Editing an antibody Fv against recombination endonuclease VII

The target was an archaeal recombination endonuclease VII, possibly a single domain of it: MVTRRKYNKEASQKYYQEHKEERKDYSRKWRKEYNKKYPEKQKQSSKNYRKNNKEKIRDHLLKRRFGITLEEYNQILENQNYCCKICERHESKFKISLAVDHDHETGKIRGLLCSKCNTTLGWYEIYKNRFDKHIKRE

The starting Fv, numbered sequentially along each chain: VH: DVQLQESGPSLVKPSQTLSLTCSVTGDSVNANRQSWIRKFPGNRLEYMGYVLNVGVINYNPSLKSRISITRDTSKNQYYLDLNSVTTEDTATYYCANDQLDYWGQGTLVTVSA VL: DIVLTQSPATLSVTPGNSVSLSCRASQSISEYLHWYQQKSHESPRLLIKYASESMSGIPSRFSGSGSGTDFTLSINSVETEDFGMYFCQQNKKSLPTFGGGTKLEIK

All structures and changes in binding were computational predictions, and none was checked by measurement.

Candidate 1. Heavy-chain Val56→Arg replaced a CDR-H2 residue that rested against target Gln75 and Ile76. The predicted effect on affinity, relative to the starting design, was strongly detrimental. No reliable pose emerged, but a long, charged side chain probably suited this helix surface less than compact valine.

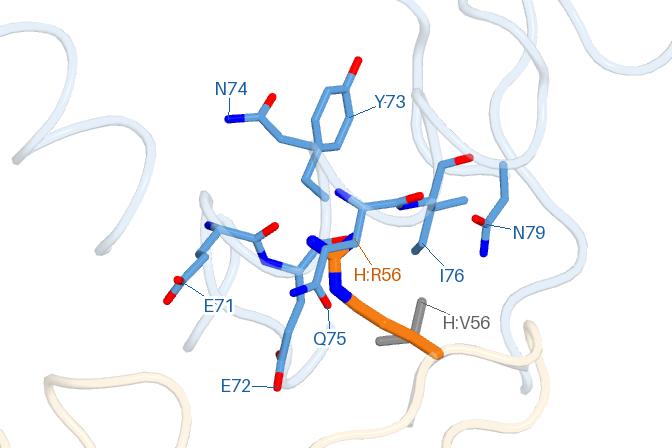
Heavy-chain Val56→Arg overlaid on the starting pose near target Gln75 and Ile76, with the old side chain gray, the new one orange and target residues blue. Only one of the repeated predictions is pictured each time, with dashes for its possible hydrogen bonds; the description keeps to bonds found in a majority of the models.

Candidate 2. Heavy-chain Asn30→Thr + Asn32→His changed CDR-H1. Asn30 had touched target Thr106, while Asn32 had hydrogen-bonded to the backbone of target Gly107 and Ile109 and lain against Lys108 and Ile109. Predicted affinity was lower than the incumbent's. The placement was uncertain; histidine may have failed to reproduce the amide's backbone bonds, though either edit could have been responsible.

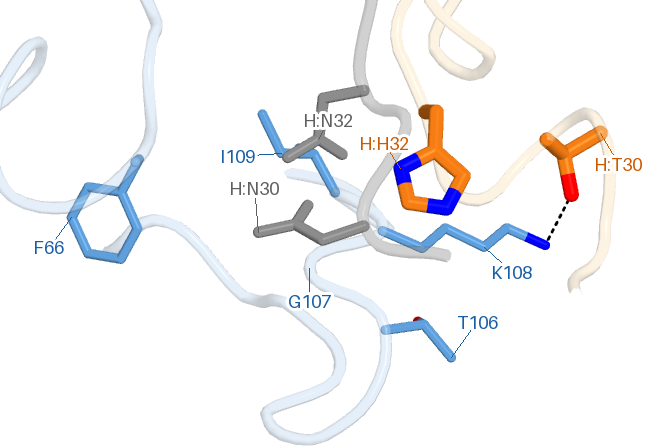
Heavy-chain Asn30→Thr + Asn32→His beside target Thr106 through Ile109.

Candidate 3. Heavy-chain Arg33→Glu + light-chain Glu31→Met replaced a salt-bridge partner of target Glu72 and a residue that grazed target His60. With both included, the binder was expected to fall far short of the incumbent. It had no dependable pose. Turning an attraction to Glu72 into a repulsion seemed the likelier cause.

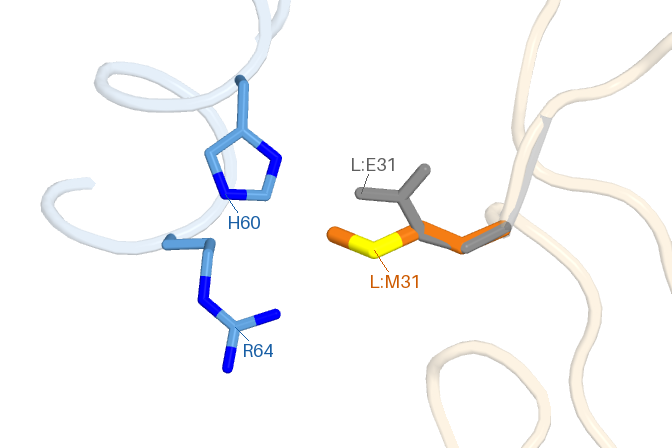
Light-chain Glu31→Met overlaid on the starting pose near target His60 and Arg64.

Candidate 4. The edits were heavy-chain Asn53→Asp + light-chain Tyr32→Thr + light-chain Tyr50→Asp. Asn53 had touched target Lys108 and bonded to the Ile109 backbone, Tyr32 had bonded to target His60 and leaned on Lys63, and Tyr50 had covered target Arg64. Together, the edits were predicted to loosen binding greatly. The complex was not modelled reliably, but losing both aromatic rings plausibly removed support for the target's long basic side chains.

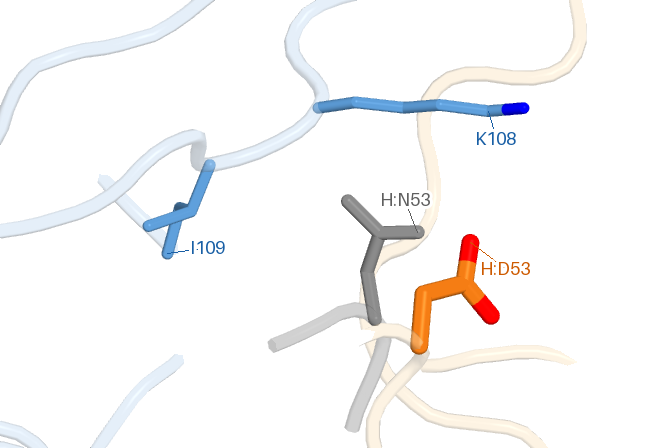
Heavy-chain Asn53→Asp overlaid on the starting pose near target Lys108 and Ile109.

Candidate 5. Light-chain Tyr32→Lys + Lys92→Pro altered that same tyrosine and a CDR-L3 residue whose backbone hydrogen-bonded to target Lys63. The pair sharply weakened predicted binding. No pose was trustworthy. Lysine may have been repelled by the basic patch, and proline may have distorted the loop.

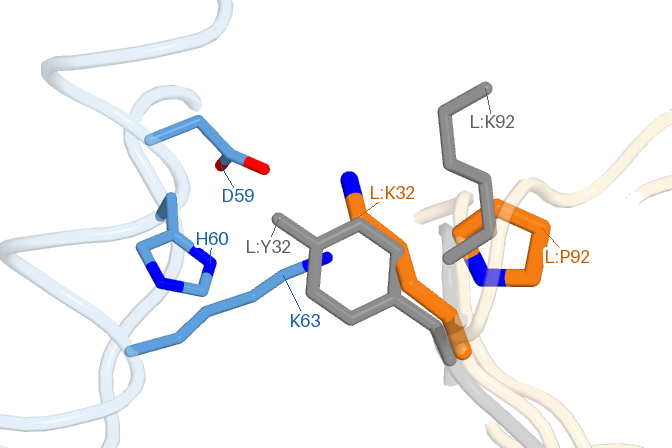
Light-chain Tyr32→Lys + Lys92→Pro overlaid on the starting pose near target Asp59, His60 and Lys63.

Candidate 6. Heavy-chain Ser28→Asn + Tyr50→Arg + Asn53→Asp changed a faint contact with target Thr106, a tyrosine that packed against and bonded to target Glu72, and the asparagine beside target Lys108 and Ile109. The computed effect on affinity was very harmful. Without a credible pose the cause stayed open, although offering opposite charges to Glu72 and Lys108 was evidently not enough.

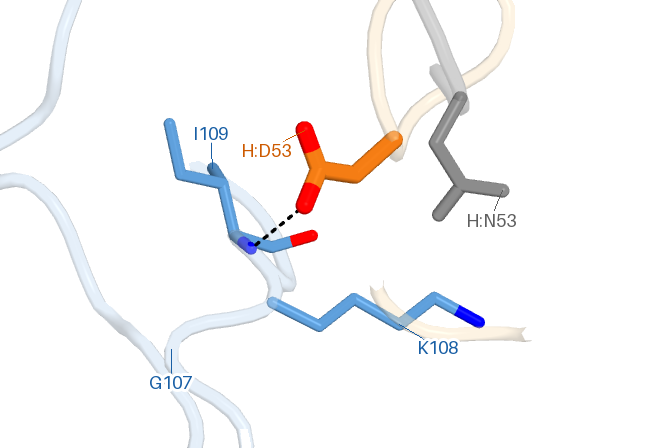
Heavy-chain Asn53→Asp beside target Gly107, Lys108 and Ile109.

Candidate 7. Light-chain Lys92→Asp reversed the charge of the residue whose backbone bonded to target Lys63. Predicted affinity was far higher, and this became the incumbent. Asp92 kept the backbone bond and added a salt bridge to Lys63, which apparently outweighed sitting near the like-charged target Asp59. Heavy-chain Arg33 gained a bond to the target Gly67 backbone, while light-chain Ser94 lost its contacts with target Thr69 and Glu72.

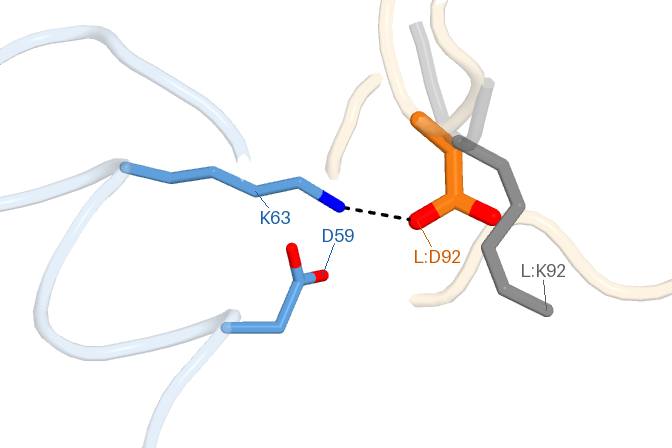
Light-chain Lys92→Asp beside target Asp59 and Lys63.

Candidate 8. Heavy-chain Asn30→Leu + Asn53→Thr changed the residues touching target Thr106 and target Lys108 and Ile109, respectively. Carrying both, the binder was expected to trail the incumbent badly. Thr53 preserved the old contacts, but Leu30 found no stable partner and the pose shifted. Heavy-chain Arg33 lost its bond to target Gly67, and heavy-chain Asn58 its bond to target Gln75, suggesting that the damage spread beyond the edited sites.

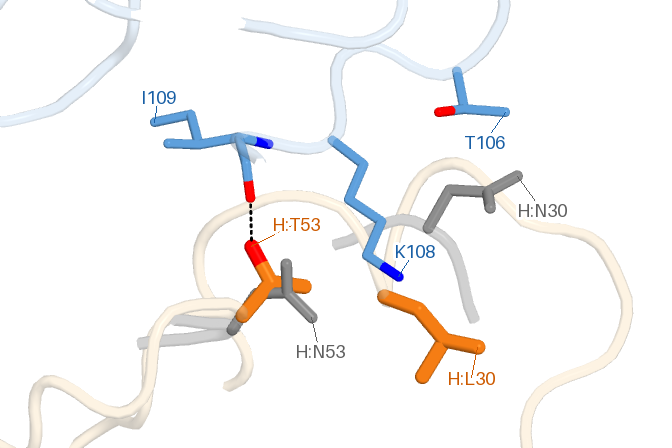
Heavy-chain Asn30→Leu + Asn53→Thr near target Thr106, Lys108 and Ile109.

Candidate 9. Heavy-chain Val54→Ala + light-chain Tyr50→Phe trimmed a valine nestled against target Ile76, Ile109 and Arg110, and a tyrosine lying on target Arg64. This variant was modelled as binding much less tightly. Phe50 still covered Arg64, whereas Ala54 reached only Ile76. Lost hydrophobic packing was the likelier explanation, though neither edit was tested alone.

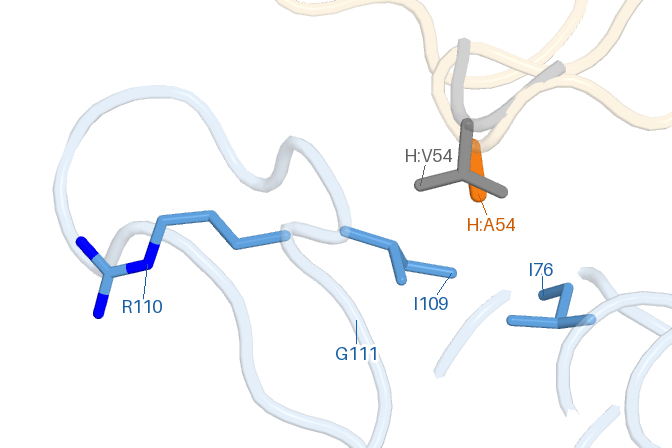
Heavy-chain Val54→Ala near target Ile76, Ile109 and Arg110.

Candidate 10. Heavy-chain Asn53→Glu + light-chain Tyr32→Arg + light-chain Tyr50→Phe revisited the contacts with target Lys108 and Ile109, His60 and Lys63, and Arg64, respectively. The combination greatly weakened predicted binding and left the pose unresolved. As in candidate 5, positive charge at light-chain position 32 may have clashed with the basic helix.

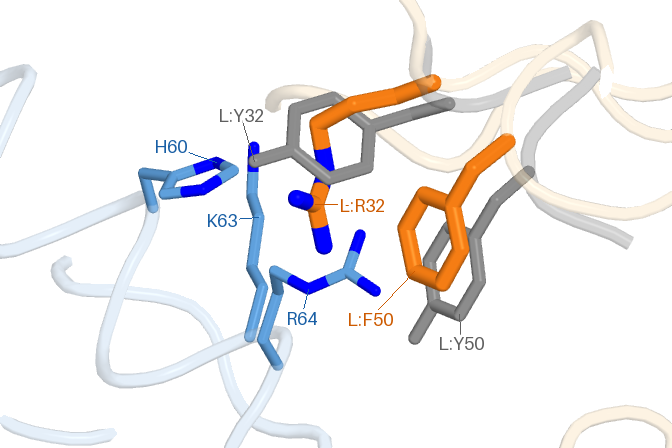
Light-chain Tyr32→Arg + Tyr50→Phe near target His60, Lys63 and Arg64.

Candidate 11. Heavy-chain Tyr50→Phe + heavy-chain Leu52→Phe + light-chain Asp92→Ala altered both CDR-H2 residues on target Glu72 and the salt-bridge partner of target Lys63. The expected effect on affinity was detrimental. Phe50 only brushed Glu72, Phe52 lay against target Ile68 and Ile109 instead, and Ala92 kept just the backbone bond. Other contacts came and went, including a new bond from heavy-chain Gly55 to target Asn79, but apparently did not repay the lost hydrogen bond and salt bridge.

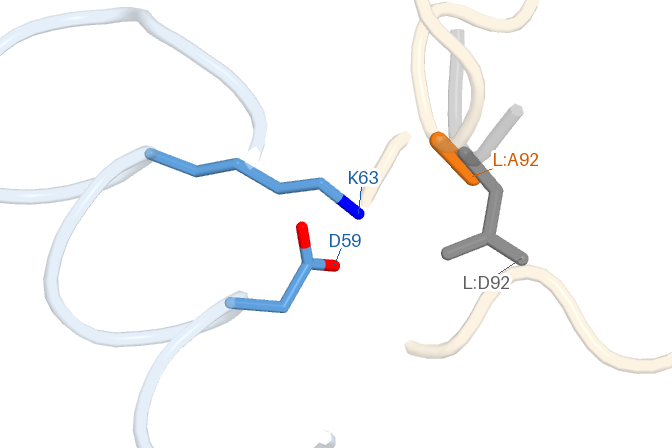
Light-chain Asp92→Ala beside target Asp59 and Lys63.

Candidate 12. Light-chain Ser94→Tyr enlarged a CDR-L3 residue that hydrogen-bonded to target Glu71. Computed affinity was lower than the incumbent's. The ring packed against Glu71 without that bond, probably a poor trade beside a carboxylate.

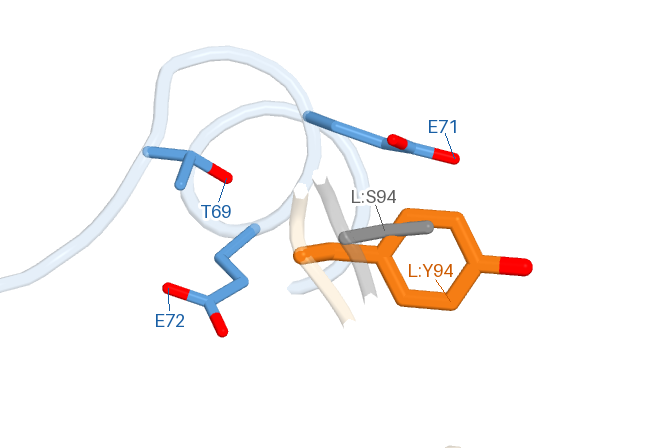
Light-chain Ser94→Tyr near target Thr69, Glu71 and Glu72.

Candidate 13. Heavy-chain Arg33→Ser + light-chain Tyr50→Arg removed the arginine linking target Gly67 and Glu72, and the ring on target Arg64. With these present, the binder was predicted to underperform the incumbent by a wide margin. No convincing pose formed. Serine could not supply the salt bridge, and the new arginine may have repelled Arg64.

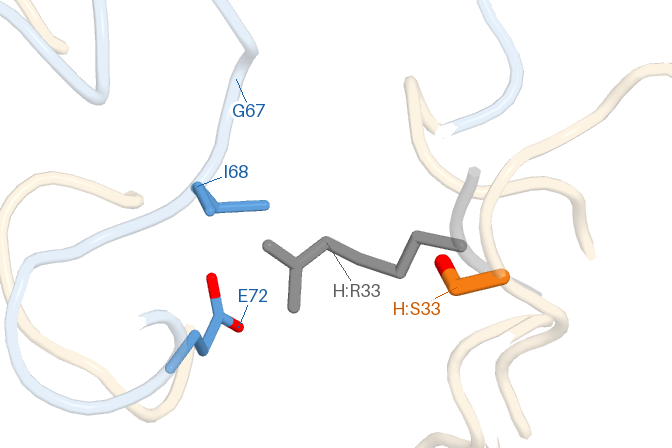
Heavy-chain Arg33→Ser near target Gly67, Ile68 and Glu72.

Candidate 14. Heavy-chain Arg33→Thr + Val56→Ser changed that arginine again, along with the valine on target Gln75 and Ile76. The variant was expected to bind far less tightly. Its placement was again uncertain, but small polar residues presumably replaced neither arginine's charge nor valine's nonpolar surface.

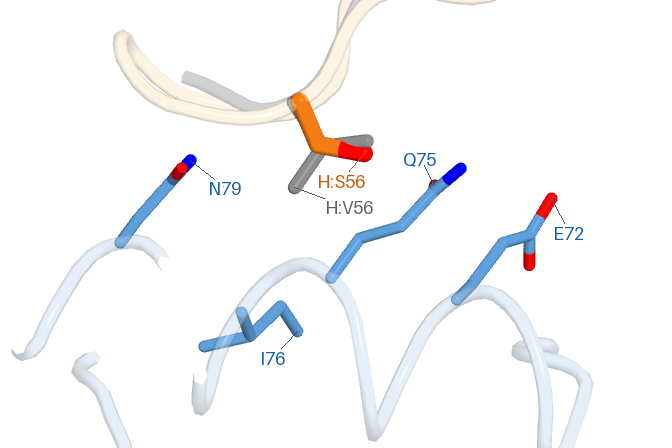
Heavy-chain Val56→Ser overlaid on the incumbent's pose near target Gln75 and Ile76.

Candidate 15. Light-chain Asn91→Pro replaced a residue that only skimmed target Lys63 and Thr69. It left predicted binding about unchanged and was not kept. Pro91 still skimmed Lys63, and light-chain Ser94 regained its contacts with target Thr69 and Glu72. The asparagine had probably contributed little.

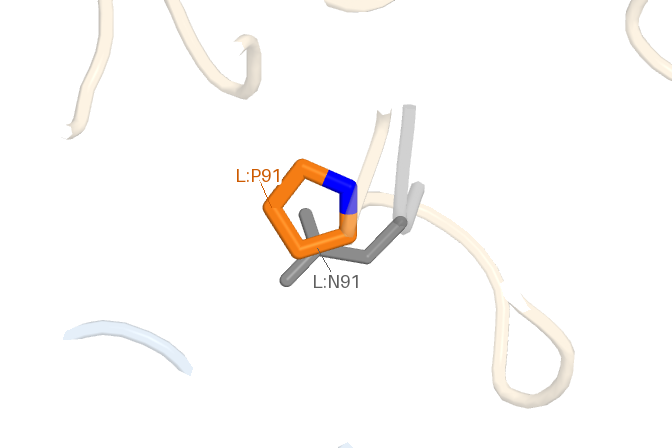
Light-chain Asn91→Pro, with no target residue near enough to draw.

Candidate 16. The edits were heavy-chain Gln34→Ser + light-chain Tyr32→Phe + light-chain Ser94→Tyr. Gln34 had no persistent target contact, Tyr32 had engaged target His60 and Lys63, and Ser94 had bonded to target Glu71. The predicted effect on affinity was beneficial, and all three passed into the new incumbent. Phe32 packed across target His60, Lys63 and Arg64, while light-chain Glu31 gained a bond to His60. Ser34 stayed off the target and Tyr94 hardly met Glu71. Since Tyr94 alone had been unfavorable, the gain plausibly came from Phe32 or indirectly from Ser34, but neither was isolated.

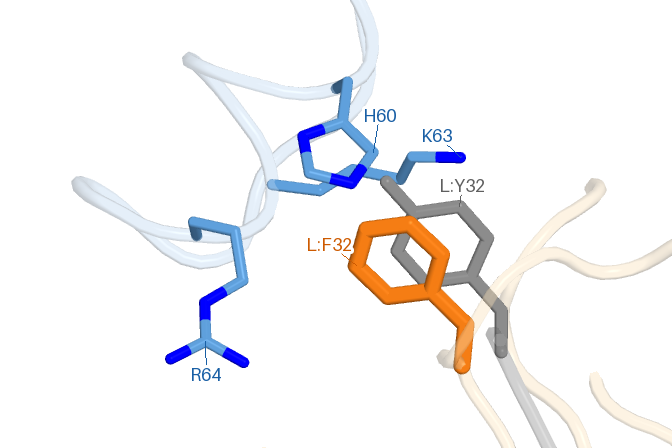
Light-chain Tyr32→Phe beside target His60, Lys63 and Arg64.

Candidate 17. Light-chain Leu95→Ile + Pro96→Ala changed CDR-L3 residues with no lasting target contact. Modelled affinity was higher than the incumbent's, and both were kept. Neither new residue engaged the target steadily, so contacts did not explain the gain; a change in loop shape was one possibility.

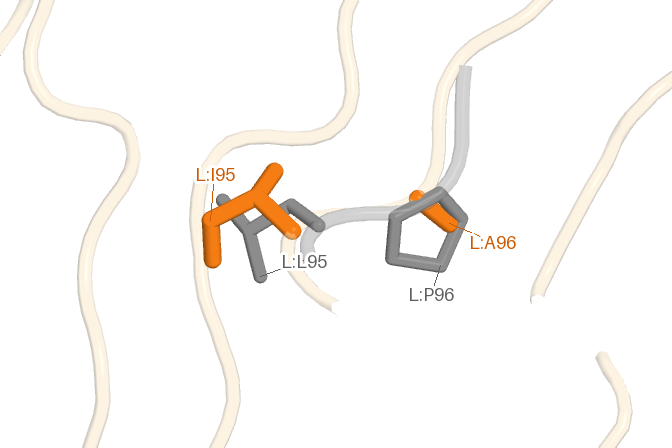
Light-chain Leu95→Ile + Pro96→Ala, with no target residue near enough to draw.

Candidate 17 was the best overall, with a confidently modelled interface and far better predicted binding than the start. It carried heavy-chain Gln34→Ser and light-chain Tyr32→Phe + Lys92→Asp + Ser94→Tyr + Leu95→Ile + Pro96→Ala.

Its sequence was: VH: DVQLQESGPSLVKPSQTLSLTCSVTGDSVNANRSSWIRKFPGNRLEYMGYVLNVGVINYNPSLKSRISITRDTSKNQYYLDLNSVTTEDTATYYCANDQLDYWGQGTLVTVSA VL: DIVLTQSPATLSVTPGNSVSLSCRASQSISEFLHWYQQKSHESPRLLIKYASESMSGIPSRFSGSGSGTDFTLSINSVETEDFGMYFCQQNDKYIATFGGGTKLEIK

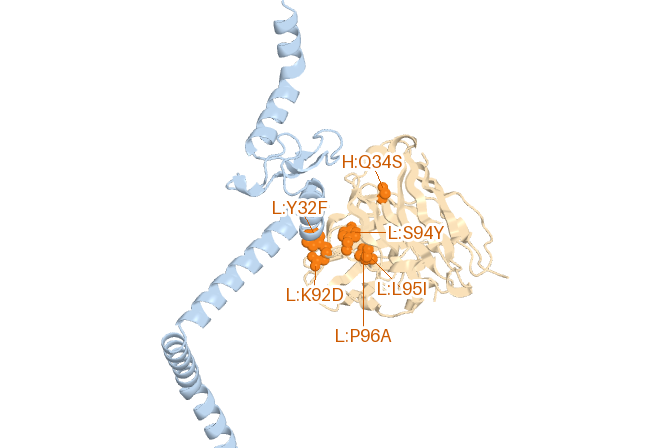
The whole final complex, with the target pale blue, the binder pale orange and side chains differing from the start as orange spheres.

Against the target's basic helix, the predictions favored acidic and aromatic light-chain residues. Asp92 paired with target Lys63, the only gain traced to a single edit. Glu31 and Glu53 formed salt bridges with target Arg64, Tyr50 covered it, and Phe32 spanned target His60, Lys63 and Arg64.

On the heavy chain, they favored keeping Arg33 and hydroxyl-bearing Tyr50 at target Glu72, with Leu52 alongside. Compact, nonpolar Val54 and Val56 suited the patch around target Ile76, and the neutral amides Asn30, Asn32 and Asn53 suited the target loop from Thr106 to Ile109.

The changes to avoid, mostly inferred from combined edits, were positive charge at light-chain positions 32, 50 or 92, loss of heavy-chain Arg33, acids at heavy-chain position 53, a smaller residue at heavy-chain position 54, and charged or polar ones at heavy-chain position 56.